Target: hydrogenase 3 maturation endopeptidase HyCI, from Euryarchaeota (the sequence may be one domain of it).

Target sequence: MVDMVLGIGNTLNGDDGVGCYVARHLEKTGWISLDCGTVPENFTGIVRRERPDLLVLVDAADMHLPPGEYRIIPGNLIEEVGTGTHALPLSHLIDFLAPVAGEILFIGIQPGSLGTGDPLSGKVKRSGDEVIRIIGERRLDSIRVLETGKDMD

Starting binder, a 92-residue minibinder: QNKFKKISKKTIKKFYPLYFLIIDYLGAEDDEEFEEELFEEIKKIFKELPDVDKKIMKEFLMELFEARAFFDEDFTEEDKEEFEDLLEKLLQ

Backbone model:
Amino acid sequence: MVDMVLGIGNTLNGDDGVGCYVARHLEKTGWISLDCGTVPENFTGIVRRERPDLLVLVDAADMHLPPGEYRIIPGNLIEEVGTGTHALPLSHLIDFLAPVAGEILFIGIQPGSLGTGDPLSGKVKRSGDEVIRIIGERRLDSIRVLETGKDMD
Amino acid sequence: QNKFKKISKKTIKKFYPLYFLIIDYLGAEDDEEFEEELFEEIKKIFKELPDVDKKIMKEFLMELFEARAFFDEDFTEEDKEEFEDLLEKLLQ
Repeated sequence: MVDMVLGIGNTLNGDDGVGCYVARHLEKTGWISLDCGTVPENFTGIVRRERPDLLVLVDAADMHLPPGEYRIIPGNLIEEVGTGTHALPLSHLIDFLAPVAGEILFIGIQPGSLGTGDPLSGKVKRSGDEVIRIIGERRLDSIRVLETGKDMD
Repeated sequence: QNKFKKISKKTIKKFYPLYFLIIDYLGAEDDEEFEEELFEEIKKIFKELPDVDKKIMKEFLMELFEARAFFDEDFTEEDKEEFEDLLEKLLQ
């Protein structure tokens, strides 16, 4: 049984590519990591066939936090954060995949720079590297959960 | 467009599983057993939709699929035609 990461974002728009960065750079036995770009719906068939015990989604998310902050985004807050460049709301994607994955986690990484052609900012890239290590070491319970009132003012 | 003004959010929520299954089905050509499984699930969901919702469903799903062209460099008119053809067959 393998677990899965879907990295979502647009690498042409600076820090909006951080989810894709995480997926590309996670190389760990027991993980299938997929760089979905802007069309995560192209990868739902693979998830349905693999039926992972743990599915992790990673995307840049505007959580009104300092750039580079990252959080587990609970299901009730997914529609409250500004997620990056893709055509469909991630809440519907998550609802669709819930029956075929044992557990789904959504990690949002706060972007700082979103300009066309920009590389990942240094701070967001370092946060991506931290998230890669946390995923690979299976320490996802160490990531703070996004909270209304403490984080999103 | 973010608004099909006369359709409730509850009704639109029913369209998303169909959207995802159709995309999965179109991508499963190399796996006949998986492809058949997906098509049966598509038919089941479609039959459970009220007839009034089927009239607007095609328009909503076509708009959602076409929005990919703004973000997906690999989007083709052939992809759009395949998606639309399947929807038309379901509506017959």

All structures, contacts and outcomes below were computed; no assay measured binding.

### Y16->Q with R68->S

This mutant changed two binder residues, Y16 on helix 1 and R68 on helix 3, and the calculation gave a large predicted loss. In the starting design, the first current lead, the Y16 ring lay against P89 and H92 of the target, while R68 sat against V39 and hydrogen-bonded to N42. Neither Q16 nor S68 was placed with any confidence in the new model. A plausible reason is that glutamine lacks the aromatic face that suits proline and histidine, and serine is too short and uncharged to replace arginine. The two substitutions came together, so the loss cannot be divided between them. The starting design stayed the current lead.

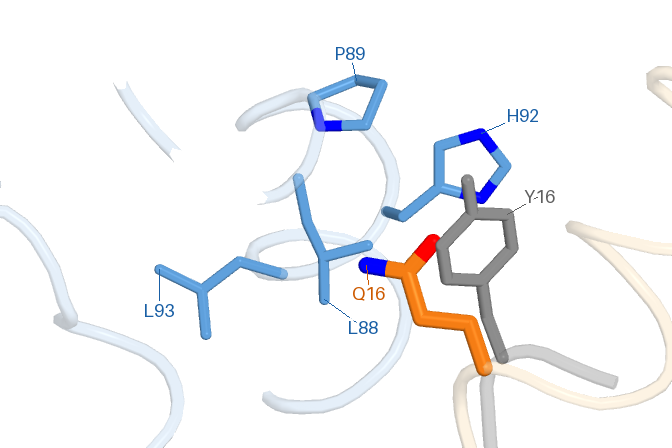
Close-up of Y16->Q, with the old side chain in gray, the new one in orange and target residues L88, P89, H92 and L93 in blue. These views use one predicted model apiece and draw its polar contacts as dashes; the text counts only contacts that most of the models share.

### F71->V

One substitution on helix 3 of the binder, F71->V, left predicted affinity essentially unchanged. F71 had rested on T38, T85 and H86 of the target, and its backbone had hydrogen-bonded to T38. V71 kept that backbone bond and the contact with T38, but the smaller side chain no longer touched T85 or H86. Elsewhere, binder R68 formed a salt bridge with target E41. That new charge pairing may have offset the lost packing. With no clear gain, F71 was retained in the current lead.

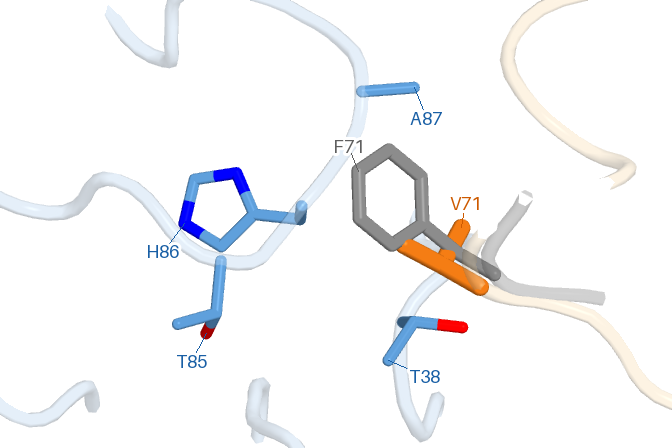
Close-up of F71->V beside target residues T38, T85, H86 and A87.

### L21->Q with D31->T

Here L21, on helix 1, became glutamine and D31, in the loop that follows, became threonine. Computed binding went down sharply. L21 had packed on target F96, a greasy contact between two nonpolar side chains; D31 had made only a slight contact with target R49. The model gave no dependable position for either replacement. Putting a polar group where leucine had met an aromatic ring probably hurt, though the loop change was made at the same time and its share is unknown. Neither substitution was kept.

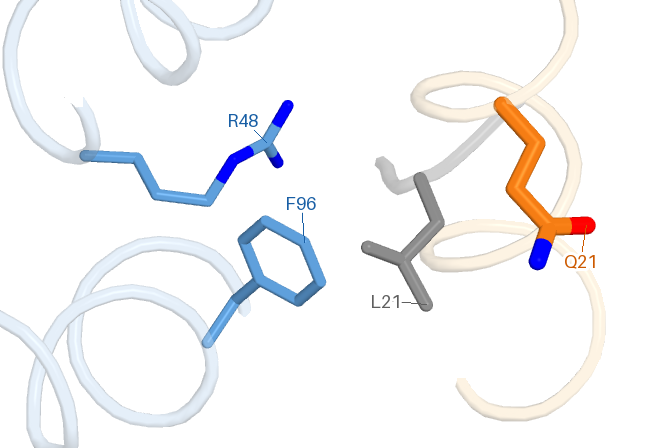
Close-up of L21->Q, with target residues R48 and F96 drawn.

### R68->N

Position 68 on helix 3 was changed alone this time, from arginine to asparagine, and the substitution was strongly disfavored by the calculation. In the current lead, R68 lay on V39 and hydrogen-bonded to N42. N68 gave up both and hydrogen-bonded to target E41 instead. The surroundings shifted too: binder L64 came to rest on L88, while Y19 lost its hydrogen bond to target E41, I23 its packing on that same residue, and F71 its contact with H86. The likely problem is that asparagine is shorter and carries no positive charge to set beside the acidic E41. R68 stayed.

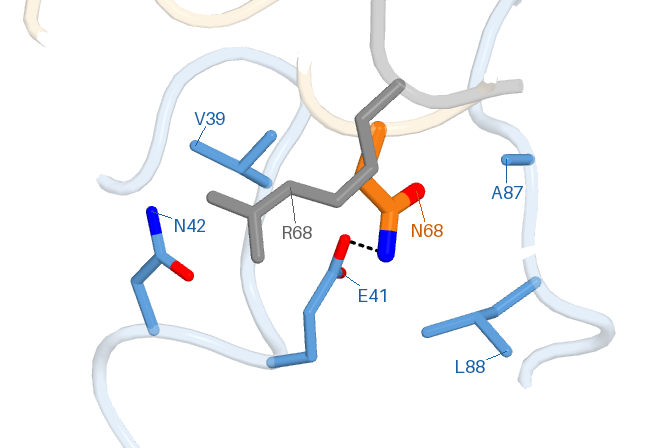
Close-up of R68->N, with target residues V39, E41, N42, A87 and L88.

### F20->I

F20, in the middle of helix 1, was replaced by isoleucine, with a large predicted loss of affinity. The phenylalanine had touched more of the target than any other binder side chain, reaching E41, L88, H92, L93 and F96. I20 had no reliably modelled position. Isoleucine is nonpolar as well, so greasiness alone does not seem to be enough; the inference is that this pocket wants the larger, flat aromatic ring. Because this was the only substitution, the loss belongs to it. F20 remained in the current lead.

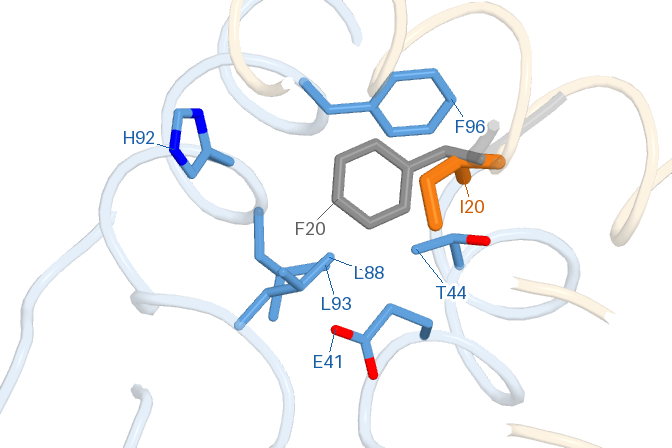
Close-up of F20->I among target residues E41, T44, L88, H92, L93 and F96.

### K13->V with R68->K

This mutant paired K13->V, near the start of helix 1, with R68->K on helix 3. Predicted affinity held level. K13 had packed on target H92 and formed a salt bridge with D95; V13 kept only a faint contact with H92. K68 held the hydrogen bond to N42 and added packing and a salt bridge with target E41, though the contact with V39 went. Binder D72 gained a hydrogen bond to N42, and Y19 lost its own to target E41. Lysine keeps the positive charge of arginine, which may be why this pair avoided the losses seen with serine and asparagine at position 68. The current lead was not changed.

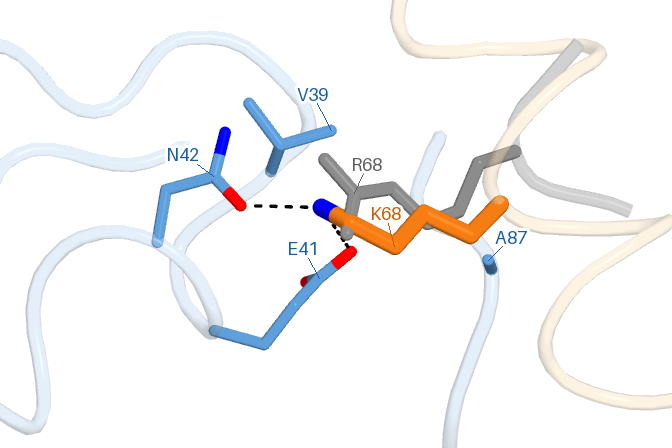
Close-up of R68->K, with target residues V39, E41, N42 and A87.

### L21->M with R68->T

With L21->M on helix 1 and R68->T on helix 3, computed binding fell by a large margin. M21 still packed on target F96, as leucine had. T68 lost the contact with V39 and the hydrogen bond to N42, and settled against E41, A87 and L88. Binder Y19 and L64 both moved onto L88, while Y19 and I23 lost their contacts with target E41. Threonine is small and uncharged, so the change at position 68 is the more likely source of the loss, but this mutant does not separate it from L21->M. Both original residues were kept.

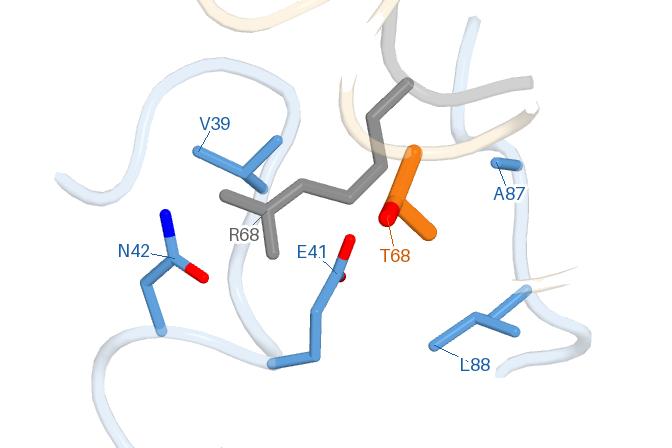
Close-up of R68->T, with target residues V39, E41, N42, A87 and L88.

### D24->E with R68->M

Two helix positions were changed, D24->E on helix 1 and R68->M on helix 3, and the pair was expected to reduce affinity greatly. E24 preserved the negative charge, the hydrogen bond to T44 and the salt bridge with R48, and it also reached F96, but the hydrogen bond from its side chain to the backbone of G45 was gone. M68 made broad contact with V39, E41, A87 and L88 yet no longer bonded to N42. Y19 and I23 again lost touch with target E41. Methionine is long but uncharged, so length without charge may not be enough at position 68; the part played by D24->E remains open. The current lead stood.

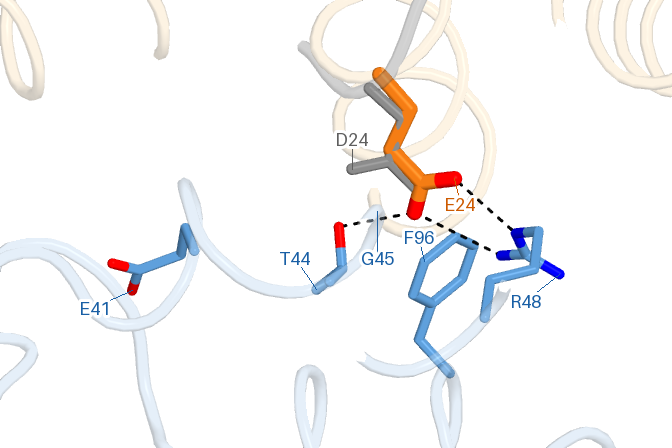
Close-up of D24->E, with target residues E41, T44, G45, R48 and F96.

### G27->V

G27, at the end of helix 1, was replaced by valine, and the substitution brought a predicted gain. The glycine, having no side chain, had made no steady contact with the target. V27 packed on N42. Binder R68 also formed a salt bridge with target E41, while Y19 lost its hydrogen bond to E41 and D72 its packing on V39. Valine probably helped by supplying a nonpolar surface where there had been none. V27 was carried forward into a new current lead.

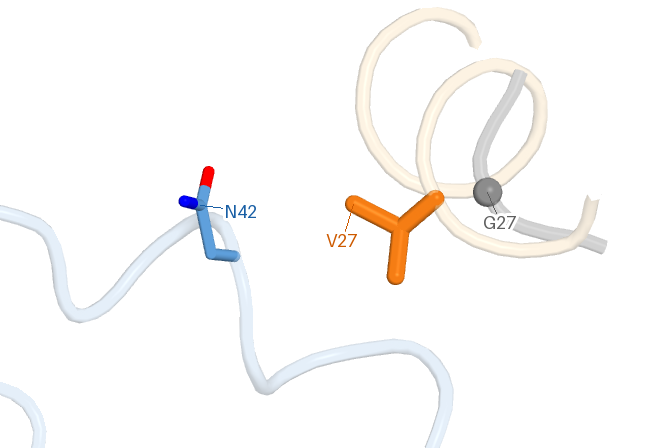
Close-up of G27->V beside target residue N42.

### D85->S

On helix 4 of the binder, D85 became serine, and the calculation saw no real difference. Neither the aspartate nor the serine made a steady contact with the target, and no other contact changed. A residue this far from the interface would be expected to matter little to binding, even when a charge is removed. The current lead kept D85.

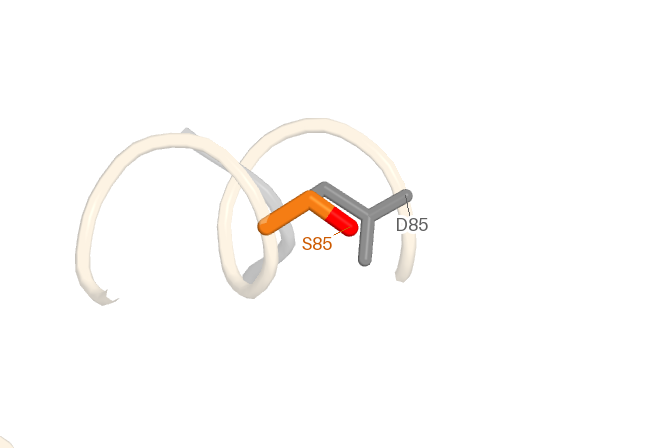
Close-up of D85->S, with no target residue near enough to be drawn.

### L64->A

L64, on helix 3, was cut back to alanine, and predicted affinity decreased sharply. Neither side chain made a steady contact with the target. Other residues did shift: Y19 packed on L88 and F34 on R48, while K13 lost H92 and F71 lost T38 and T85. These changes do not clearly explain so large a drop. Leucine is much bulkier than alanine, so L64 may help hold the binder's own helices together, though the contacts with the target cannot show that. L64 was retained.

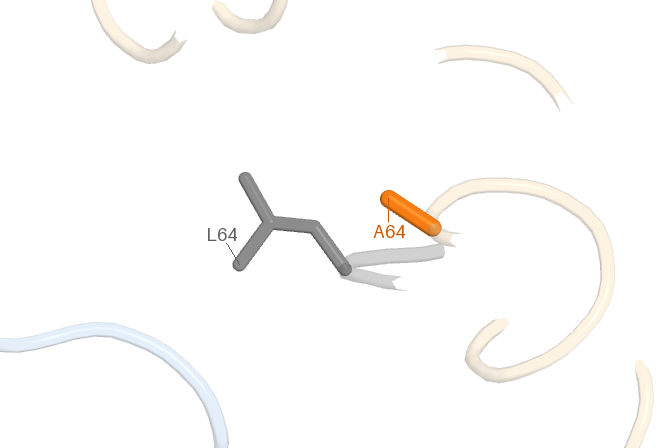
Close-up of L64->A, with no target residue near enough to be drawn.

### V27->Y with R68->Q

The valine just gained on helix 1 was changed to tyrosine, together with R68->Q on helix 3. The result was a large predicted loss. Y27 packed on N42, as V27 had. Q68 kept the hydrogen bond to N42 and touched E41 and A87, but the salt bridge with target E41 and the packing on V39 disappeared. Around them, Y19 and L64 moved onto L88, F34 onto R48, Y16 left L88 and I23 left target E41. Glutamine is polar but neutral, so the missing charge is a reasonable suspect, with the effect of V27->Y unresolved. The current lead kept V27 and R68.

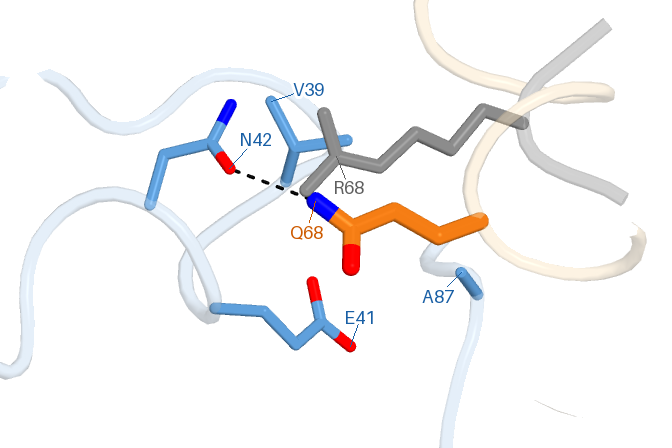
Close-up of R68->Q, with target residues V39, E41, N42 and A87.

### K13->S with F34->Y

K13 on helix 1 became serine and F34 on helix 2 became tyrosine, and the pair was favored by the calculation. The contacts do not explain why. K13 had packed on H92, which S13 only grazed. F34 had packed on G45, whereas Y34 lightly brushed G45, R48 and R49. Binder I23 gained packing on N42, but D24 lost its contacts with T44 and G45. Tyrosine adds a polar hydroxyl that may sit more comfortably near two arginines, though that is only a guess, and neither substitution can be credited alone. Both were carried forward with V27 in the new current lead.

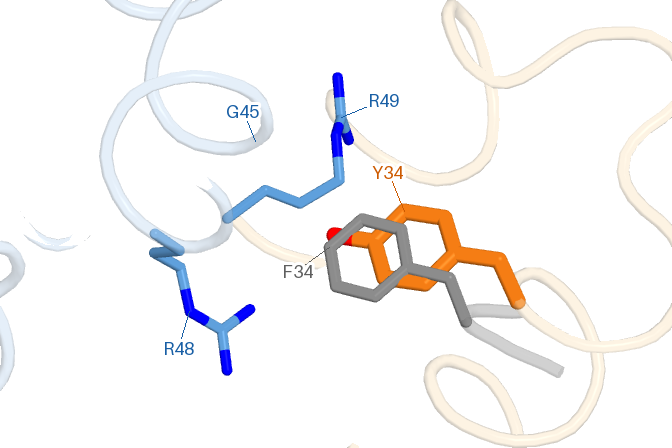
Close-up of F34->Y, with target residues G45, R48 and R49.

### A67->E with R68->H

Neighboring residues on helix 3 were changed, A67->E and R68->H, and computed binding went down, though less steeply than in the mutants with the heaviest losses. A67 had made slight contact with A87; E67 packed on it fully. H68 kept V39, target E41 and the hydrogen bond to N42, but not the salt bridge. Y34 gained a hydrogen bond to R49 and D72 one to N42, while Y19 and I23 lost target E41. Histidine is usually mostly neutral, which may have weakened the pairing with E41, but E67 also brought in a negative charge, and the two effects were not separated. The current lead was unchanged.

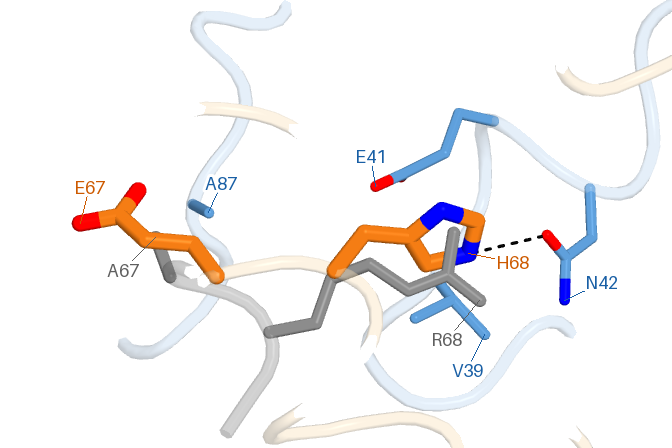
Close-up of A67->E and R68->H, with target residues V39, E41, N42 and A87.

### L64->A in the updated lead

The alanine substitution at L64 was made again, now alongside S13, V27 and Y34. A large loss was again predicted. As before, neither residue steadily touched the target. D24 regained its salt bridge with R48, F71 packed on V39 and D72 hydrogen-bonded to N42, while P17 lost F96, Y19 lost target E41 and I23 lost N42. This mixture does not settle the cause, but a supporting role for L64 inside the binder would fit both results. L64 stayed.

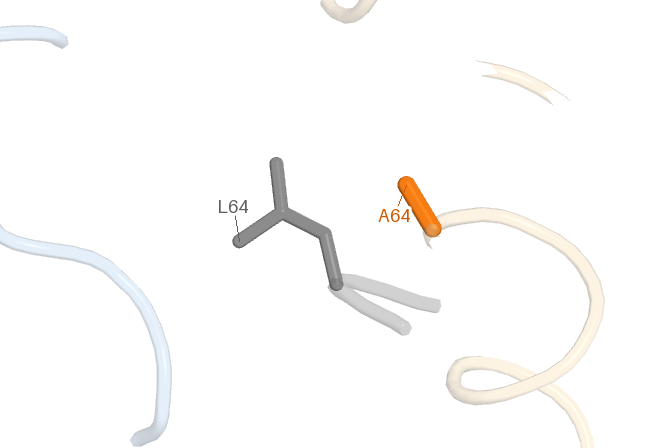
Close-up of L64->A in the updated lead, with no target residue near enough to be drawn.

### The final design

The best design overall carried K13->S, G27->V and F34->Y, and its predicted affinity was better than that of the starting design.

Final binder: QNKFKKISKKTISKFYPLYFLIIDYLVAEDDEEYEEELFEEIKKIFKELPDVDKKIMKEFLMELFEARAFFDEDFTEEDKEEFEDLLEKLLQ

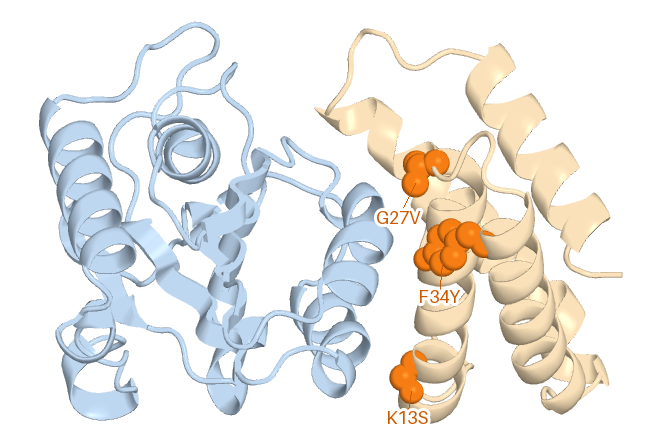
The whole final complex, with the target in pale blue, the binder in pale orange and the side chains that differ from the start as orange spheres.

### What this target wants from a binder

The predictions favor a helix 1 that presents nonpolar and aromatic side chains to target residues L88, P89, H92, L93 and F96. F20 is the clearest case: it needs an aromatic ring, and isoleucine did not serve. Y16 and L21 appear to want their aromatic and nonpolar characters, although their polar replacements were tested only alongside other changes. At position 27, valine against N42 was favored over glycine.

On helix 3, position 68 calls for a long, positively charged side chain near target E41 and N42. Asparagine alone was costly, and every mutant with another residue lacking a full positive charge there also lost predicted affinity. Lysine was tolerated, in company with K13->V. Position 71 is more forgiving, since valine did about as well as phenylalanine.

Some residues matter without touching the target. Shrinking L64 was strongly disfavored twice, so it is best left large, while D85 could change freely. Position 13 does not seem to need its lysine, and tyrosine at position 34 is worth keeping, though its benefit was never separated from that of S13. Above all, the predictions advise against giving up the ring at F20, the charge at R68 or the bulk at L64.